Designing a nanobody against a MaoC-like domain

A phenylalanine at the end of a helix marks this site on a MaoC-like domain-containing protein from Actinomycetota. Beside it lie a second helix and short stretches of loop.

Target sequence: MRIEVTEEFIRSGSSAFGVDVAVHHDRNAAQAAGLRHIIMSTPHLSALMEAVVVSTFGGRVRDLRISMIRPVFAGTTVEIDVAQTHAGWAVTMTDVEQPDRALCAAACS

Starting nanobody (VHH) sequence: EVQLVESGGGVVQPGGSLRLSCVASRIDFEGSLMAWYRQTPGNQRDWLATITGSGRKKYADSVKGRFTVSRDNAKNTVYLQMNSLRPEDTALYYCRDLISEYWGQGTLVTVSS

Co-folded model of the target and the binder:
């Protein structure tokens, strides 16, 4: 799955998961915290990675654990990939301009 | 293009209940990330509830305990069960696909005696 991560996409997802922390909404607050732009929130990222698993393999996702590796900034186009593993599924999110570097990863069963 | 159609709005007395439906088409509904919003005149749309592809749910504090979001993937439909309705719940209610960012056209709920 490929997604264009815009400011509006981030704000909408942050609001839709009840995330009020300013770095997920306000560019000035993000810059004051040392970030170049607003970033996606963890509940929103987890929901997208779950959506890819459900869309690809169907059924229910159990026990999804996400690892945050790098911030996902507004203005990034991301690719979400899923692969079968011994214990279930591995999900990775990468920047399409830097495909060798994961932004976040998840494992689930 | 994604198409979302809300229905089930109407006039109800305070304390009453309504069930809203949102039928989705031209979307991978099983993996979709769906949300409900409402809007009063002159205000921004307020988030109410979110449901993930696997059925996990999140609610705004203003509706927690009174509203329930659910989905039926066989019917490509998301529901909002609204209980203990109050006059301040009067609004135009929208569903949204948070991945494609498309909105429905809305269904009107009026709570008055």
């Amino acid at each position: 799955m490929r997604i264009e991560v815009t400011e509006e996409f981030i704000r909408s997802g942050s609001s839709a998961f009840g995330v009020d922390v300013a770095v997920h909404h306000d560019r000035n607050a993000a810059q004051a915290a040392g970030l170049r732009h607003i970033i996606m929130s963890t509940p929103h990222l987890s929901a997208l990675m779950e959506a890819v698993v459900v869309s690809t393999f169907g059924g229910r996702v159990r026990d999804l654990r996400i690892s945050m590796i790098r911030p996902v900034f507004a203005g990034t186009t991301v690719e979400i990939d899923v692969a079968q593993t011994h214990a279930g599924w591995a999900v990775t999110m990468t920047d399409v301009e830097q495909p060798d570097r994961a932004l976040c990863a998840a494992a689930c069963s | 293009e994604v198409q979302l159609v809300e229905s089930g709005g109407g006039v109800v007395q305070p304390g009453g209940s309504l069930r809203l439906s949102c039928v989705a088409s031209r979307i991978d509904f099983e993996g979709s990330l769906m949300a409900w919003y409402r809007q009063t005149p002159g205000n921004q749309r307020d988030w109410l509830a979110t449901i993930t592809g696997s059925g996990r749910k999140k609610y705004a504090d203003s509706v927690k305990g009174r509203f329930t979001v659910s989905r039926d993937n066989a019917k490509n439909t998301v529901y909002l069960q609204m209980n203990s309705l109050r006059p301040e719940d009067t609004a135009l209610y929208y569903c949204r696909d948070l991945i494609s960012e498309y909105w429905g056209q809305g269904t009107l709920v009026t709570v008055s005696s």

Every structure and outcome here is a model's prediction, untested by experiment. Residues are numbered sequentially along each chain, with no antibody numbering scheme.

The phenylalanine is the target's F17, and the binder's L33, T50, T52 and K58 start out gathered around it. The binder's CDR2 loop also meets target E50, while CDR3 reaches target F9, S12, A16 and L48. Each trial makes substitutions in the baseline, the best binder so far, and is compared with it.

Would a variant with S54W, L98S and E101W beat the baseline? Probably not; it is predicted to fall far short. No reliable pose emerges. In the baseline, binder S54 hydrogen-bonds to target E50, while CDR3's L98 and E101 rest on target A16 and F9. Two tryptophans may crowd the interface and serine offers less nonpolar surface, but their effects cannot be separated.

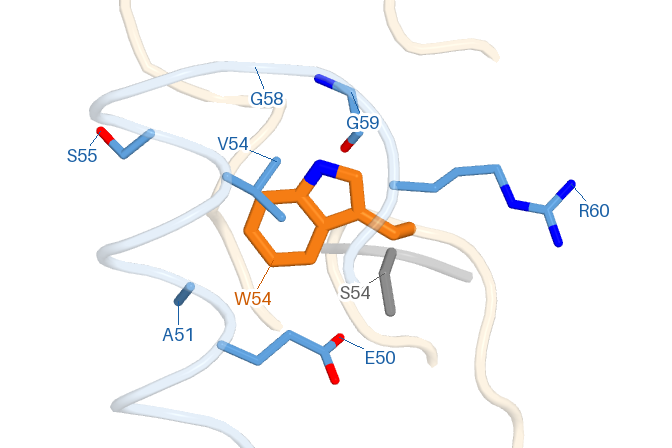
S54W near target E50, V54 and R60, with the old side chain gray, the new one orange and target residues blue. In every panel, a dashed line is a polar contact in that particular model; the text goes by what most predictions agree on, which may be fewer bonds.

Do D28L, S54T and R56I improve, impair or maintain binding? They likely impair it severely, and the model cannot place the binder with confidence. Leucine cannot make the hydrogen bond from CDR1's D28 to target S55, nor isoleucine the salt bridge from CDR2's R56 to target E50. Threonine keeps a hydroxyl at 54 but adds a branch.

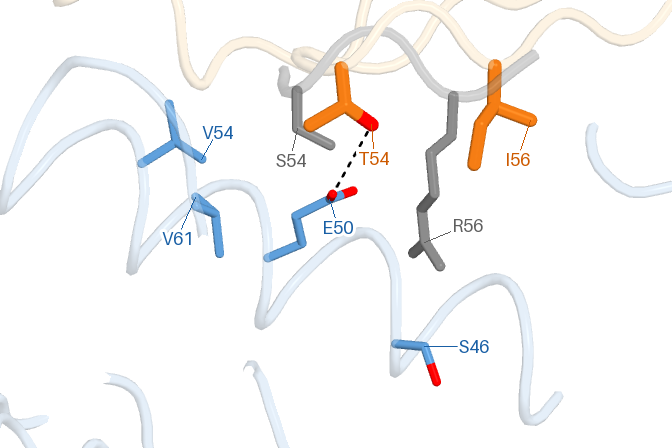
S54T and R56I with target S46, E50, V54 and V61.

Do L33I, R96N and L98W improve binding? No, predicted binding is much worse, and the pose is uncertain. Binder L33, in CDR1, normally lies against target F17 and A47. In CDR3, asparagine may be too short to reach target S12 as R96 does, and tryptophan too large beside target A16. No single substitution can be blamed.

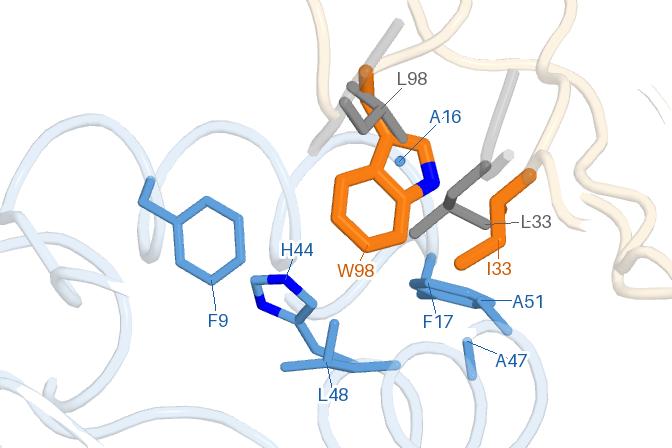
L98W and L33I with target F9, A16, F17 and A47.

How does a variant with G31A, L33A and G53P bind compared with the baseline? Far more weakly, the model predicts. Binder G31 and G53 originally skim the helix around target V54, and L33 covers target F17. The variant docks elsewhere, with all three new residues only grazing the area around target T92. Trimming the leucine may remove a nonpolar anchor, though it does not change alone.

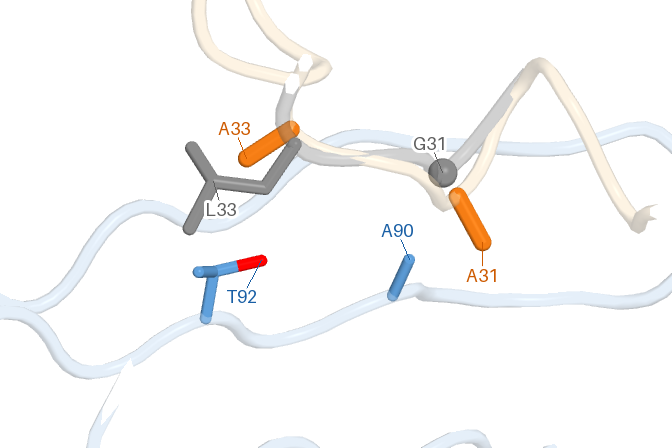
L33A and G31A with target A90 and T92.

How does G31A fare by itself? It probably underperforms the baseline. Binder position 31 again gives up its light contact with target A51, V54 and S55 for a faint one with target A90 and T92. One methyl group is enough to change the modelled pose in this background, and the contacts do not show why.

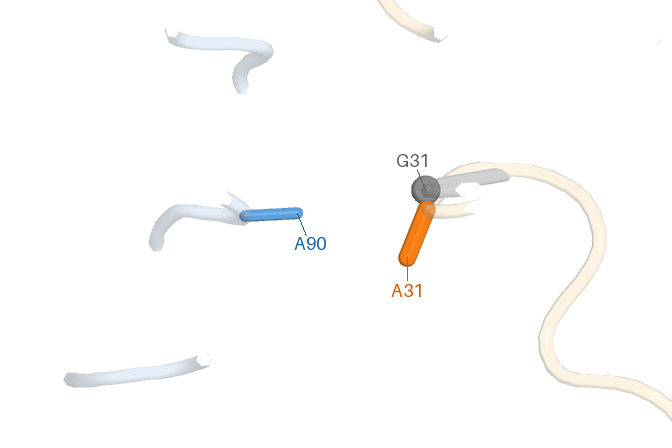
G31A with target A90.

Does binding rise after L33I, G53I and S54H? No, it is predicted to fall steeply, with no dependable pose. Alongside the change of shape next to target F17, two small CDR2 residues become bulky. They may not fit against target E50 and V54, and the serine hydroxyl beside that glutamate is gone.

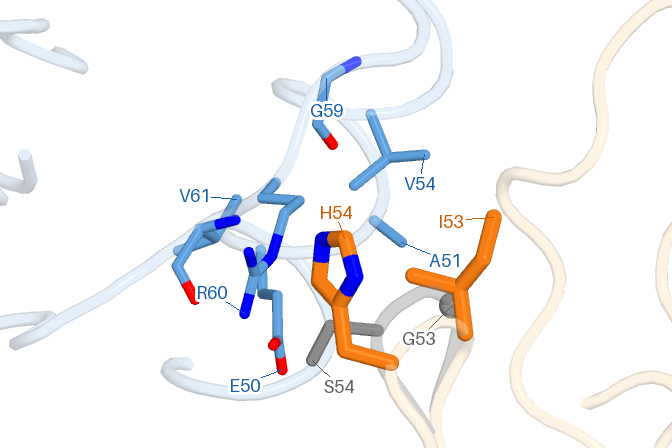
S54H and G53I with target E50, A51, V54 and R60.

If G31R were built, would it outdo the baseline? Probably not; it is expected to trail far behind. The model finds no convincing placement. A long, charged side chain is plausibly hard to accommodate where the binder's glycine passes close to target A51, V54 and S55.

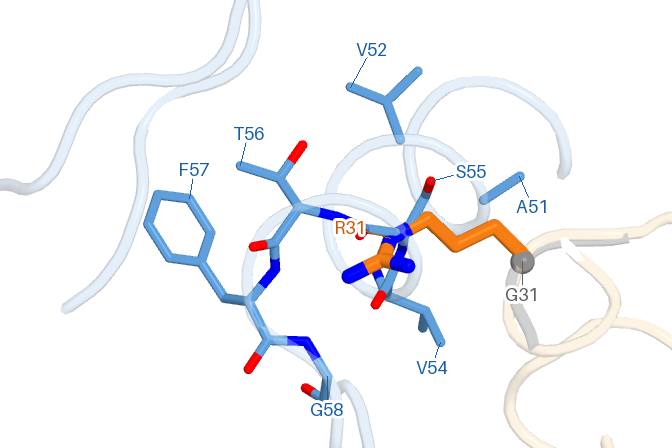
G31R with target A51, V54 and S55.

What do G53N, S54K and E101Q do to binding? They likely impair it greatly, and the pose is unresolved. Lysine might seem a good partner for target E50, but it replaces a short serine already bonded to that residue. Asparagine adds polar bulk near target V54, and glutamine removes a charge beside target F9. Their separate contributions are unknown.

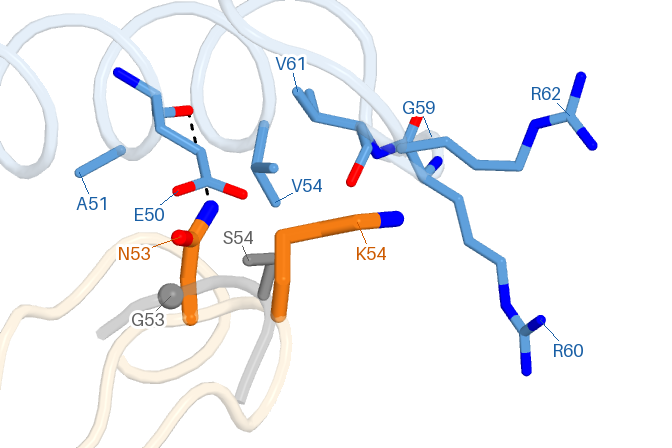
S54K and G53N with target E50, V54, R60 and R62.

Does R96G improve binding? No, it makes predicted binding much worse, leaving no trustworthy pose. Glycine cannot supply the arginine's hydrogen bond to target S12, and it may also loosen the base of CDR3. Since this substitution stands alone, the arginine appears important, whether for its contact or for the loop's shape.

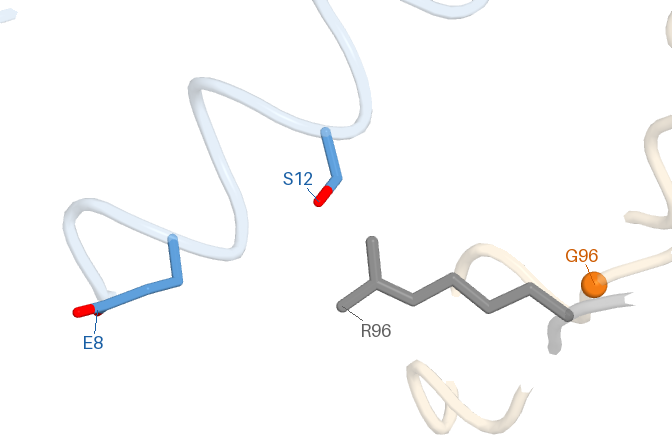
R96G with target E8 and S12.

How tightly does a variant with E30P, T50S and L98F bind? Much more weakly than the baseline, by prediction, and without a settled pose. Proline constrains CDR1 where binder E30 brushes target V54. Serine keeps the hydroxyl that T50 offers the backbone of target A16, but loses a methyl near target F17. Phenylalanine adds bulk by target A16. Any of these could contribute.

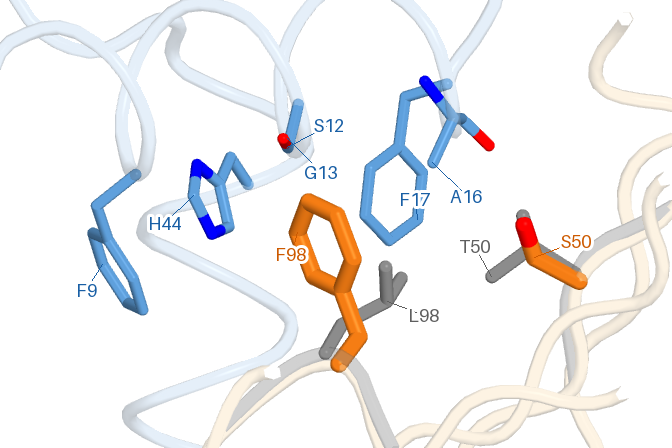
L98F and T50S with target F9, A16 and F17.

How does L33I alone affect the binder? It probably outperforms the baseline. Isoleucine keeps the leucine's contacts with target F17 and A47 and adds target L48. It is just as large and nonpolar but branches nearer the backbone, which seems to fit this hydrophobic patch better. The earlier trials containing it therefore probably suffered from its companions. L33I is carried forward.

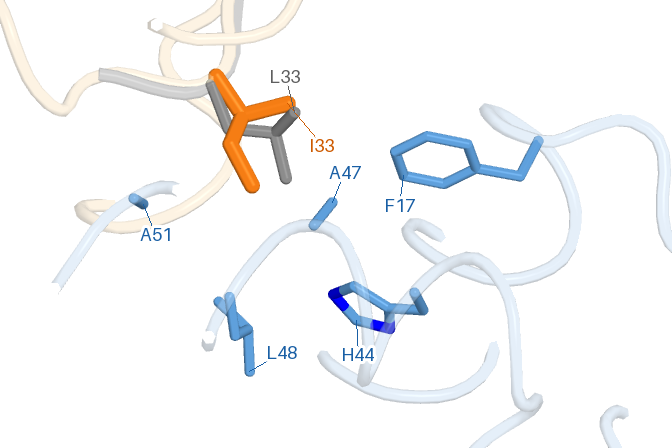
L33I with target F17, A47, L48 and A51.

Does binding rise after G31A, G53P and G55S? Yes, it is predicted to rise. Where glycines only skimmed the helix, binder A31 now sits against target V54 and S55, and binder P53 against target E50, A51 and V54. The binder's new S55 lightly touches target E50 and R60, and its S54 gains hydrogen bonds to target R60 and the backbone of target V61.

Small side chains may fill gaps while proline steadies CDR2, but the credit belongs to the set. G31A hurt on its own, and both it and G53P appeared in a poor variant with L33A, so context evidently matters. All three substitutions join the baseline.

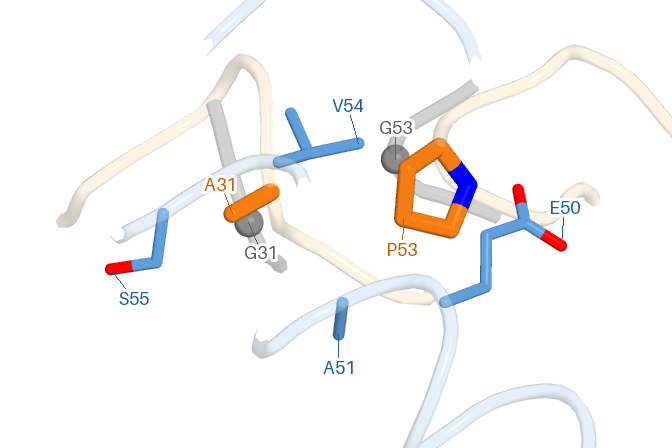
G31A and G53P with target E50, A51, V54 and S55.

Would T52M beat this baseline? Probably not; its predicted binding falls far short. Binder T52 both touches target F17 and hydrogen-bonds to target E50. The longer methionine has no hydroxyl and ends up against target D81 and T94 in a different pose, suggesting that threonine's double role helps hold CDR2 in place.

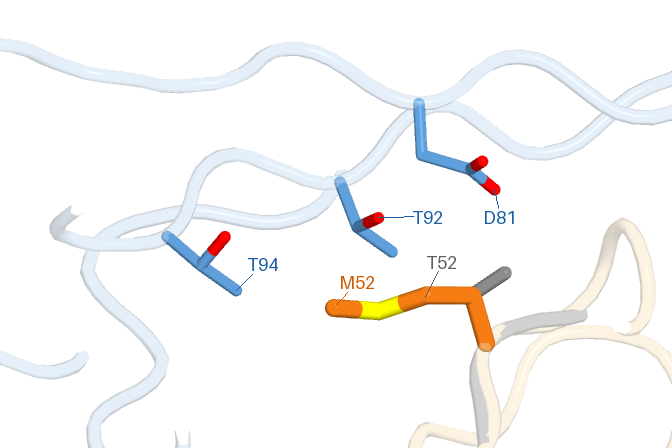
T52M with target D81, T92 and T94.

Do A31F, I33A and R56K help, harm or preserve binding? They likely harm it badly. The binder relocates, with F31 against target T85, A90 and A107, and A33 and K56 just brushing target T92 and D81. Binder R56 already has only slight contact with target E50 in this baseline, so added bulk at 31 and lost bulk at 33 are the likelier causes.

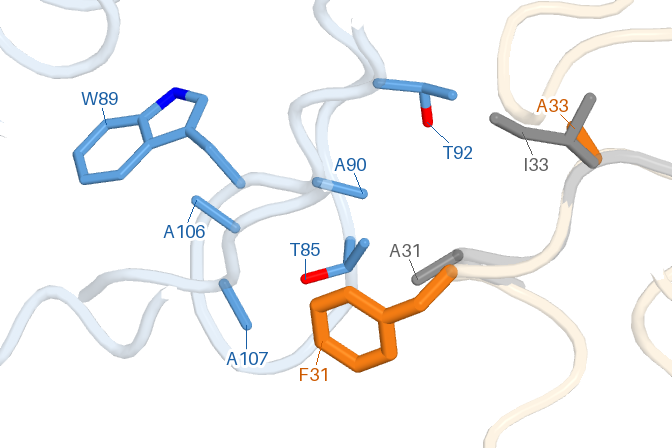
A31F and I33A with target T85, A90, T92 and A107.

Does T50I improve binding? No, the prediction is much worse. Isoleucine lies against target A16 and F17 but cannot make threonine's hydrogen bond to the A16 backbone. Binder W47 also loses contact with target G18, and binder L98 with target A16. A new bond from binder K58 to the backbone of target F17 apparently does not compensate.

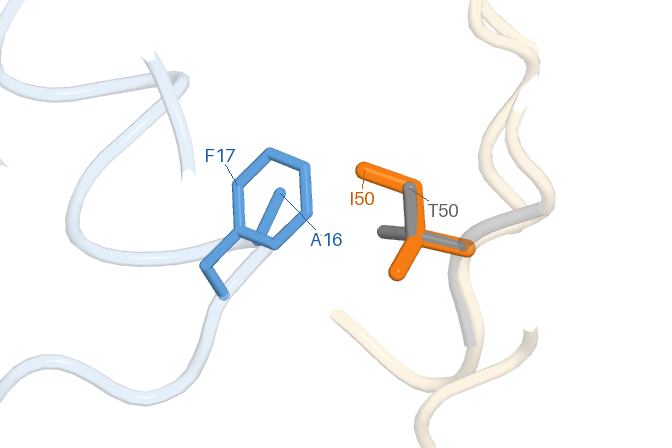
T50I with target A16 and F17.

How does the E30F variant bind relative to the baseline? It is modelled as binding far more weakly. The binder's glutamate only grazes target V54, and phenylalanine finds no lasting contact. The pose shifts, parting binder A31 from target V54 and breaking binder S54's bonds to target R60 and V61. A residue with little direct contact may still help position its neighbors.

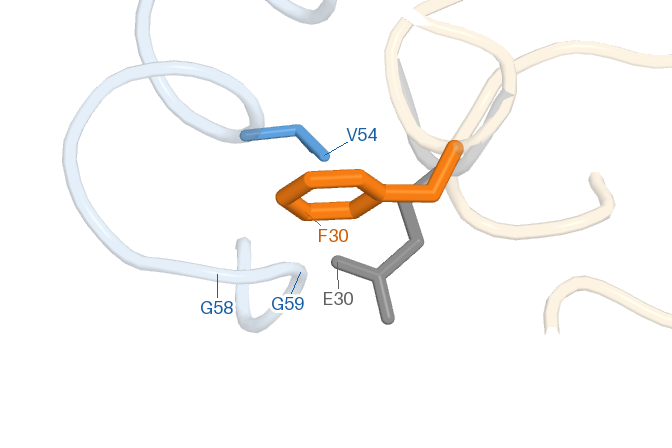
E30F with target V54, G58 and G59.

How does A31F fare alone? It probably underperforms the baseline by a wide margin. The ring touches target V54 and S55 as alanine does, but binder D28 loses its hydrogen bond to target S55. The extra bulk seems to disturb CDR1 without reaching any new partner.

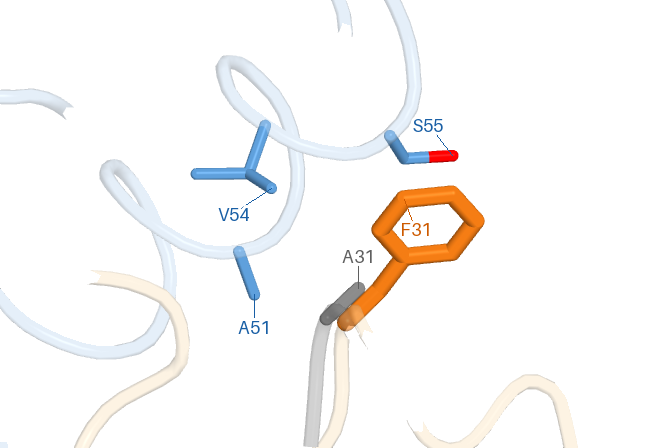
A31F with target A51, V54 and S55.

Does binding rise after A31D? No, it is predicted to fall, though less sharply than with phenylalanine. Aspartate contacts target A51, V54 and S55 and hydrogen-bonds to that serine, while binder D28 loses its own bond to it. One bond is traded for another, and a charge against this largely nonpolar surface may be costly.

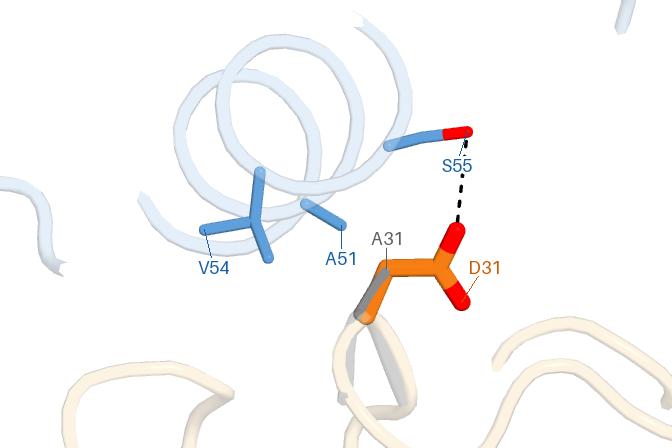
A31D with target A51, V54 and S55.

Would a variant with T52N, I99T and E101L surpass the baseline? Probably not; it is expected to bind far less well. Binder N52 keeps a hydrogen bond to target E50 but loses target F17. Binder T99 leaves target L48 and only grazes target F9, while L101 touches target E8 as well as F9. The pose shifts, and binder I33 also loses target L48. Thinner nonpolar packing is a plausible cause, though no substitution is isolated.

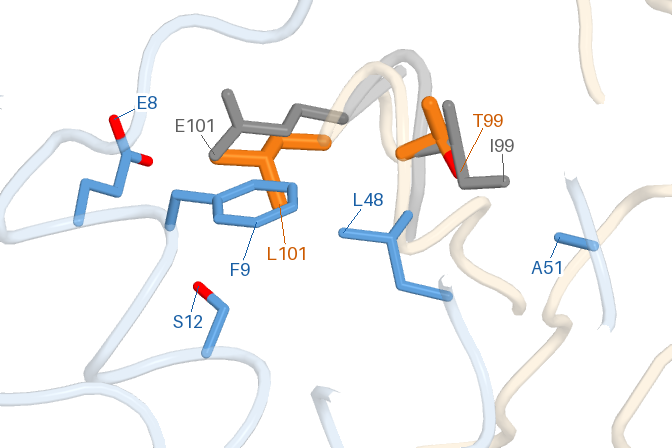
E101L and I99T with target E8, F9 and L48.

The best design overall carries G31A, L33I, G53P and G55S. It is predicted to bind far better than the start, with a confidently modelled interface.

Final sequence: EVQLVESGGGVVQPGGSLRLSCVASRIDFEASIMAWYRQTPGNQRDWLATITPSSRKKYADSVKGRFTVSRDNAKNTVYLQMNSLRPEDTALYYCRDLISEYWGQGTLVTVSS

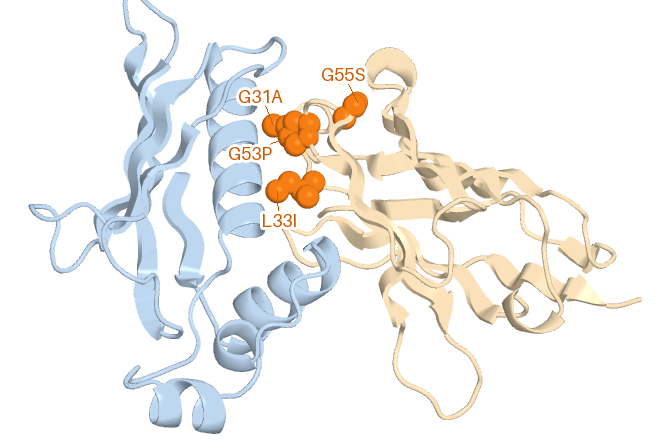
The final complex, with the target pale blue, the binder pale orange and side chains that differ from the start as orange spheres.

The predictions favor a binder that covers target F17, A47 and L48 with medium-sized nonpolar side chains, with isoleucine at 33 supported by I99. Along the helix at target A51, V54 and S55, they favor compact residues, A31 and P53, introduced together with the binder's S55. Binder W47, K58, L98 and E101 complete the packing across target F9 and S15 to G18.

Around this packing, the favored design keeps well-placed polar groups: binder T50 to the backbone of target A16, T52 and S54 to target E50, S54 also to target R60 and V61, R96 to target S12, and D28 to target S55. The predictions argue against large or charged residues at binder position 31, an aromatic ring at 30, nonpolar replacements for the threonines at 50 and 52, and removing the arginine at 96. Shrinking 33 or enlarging 54 also looks unfavorable, though those changes were tried only in combinations.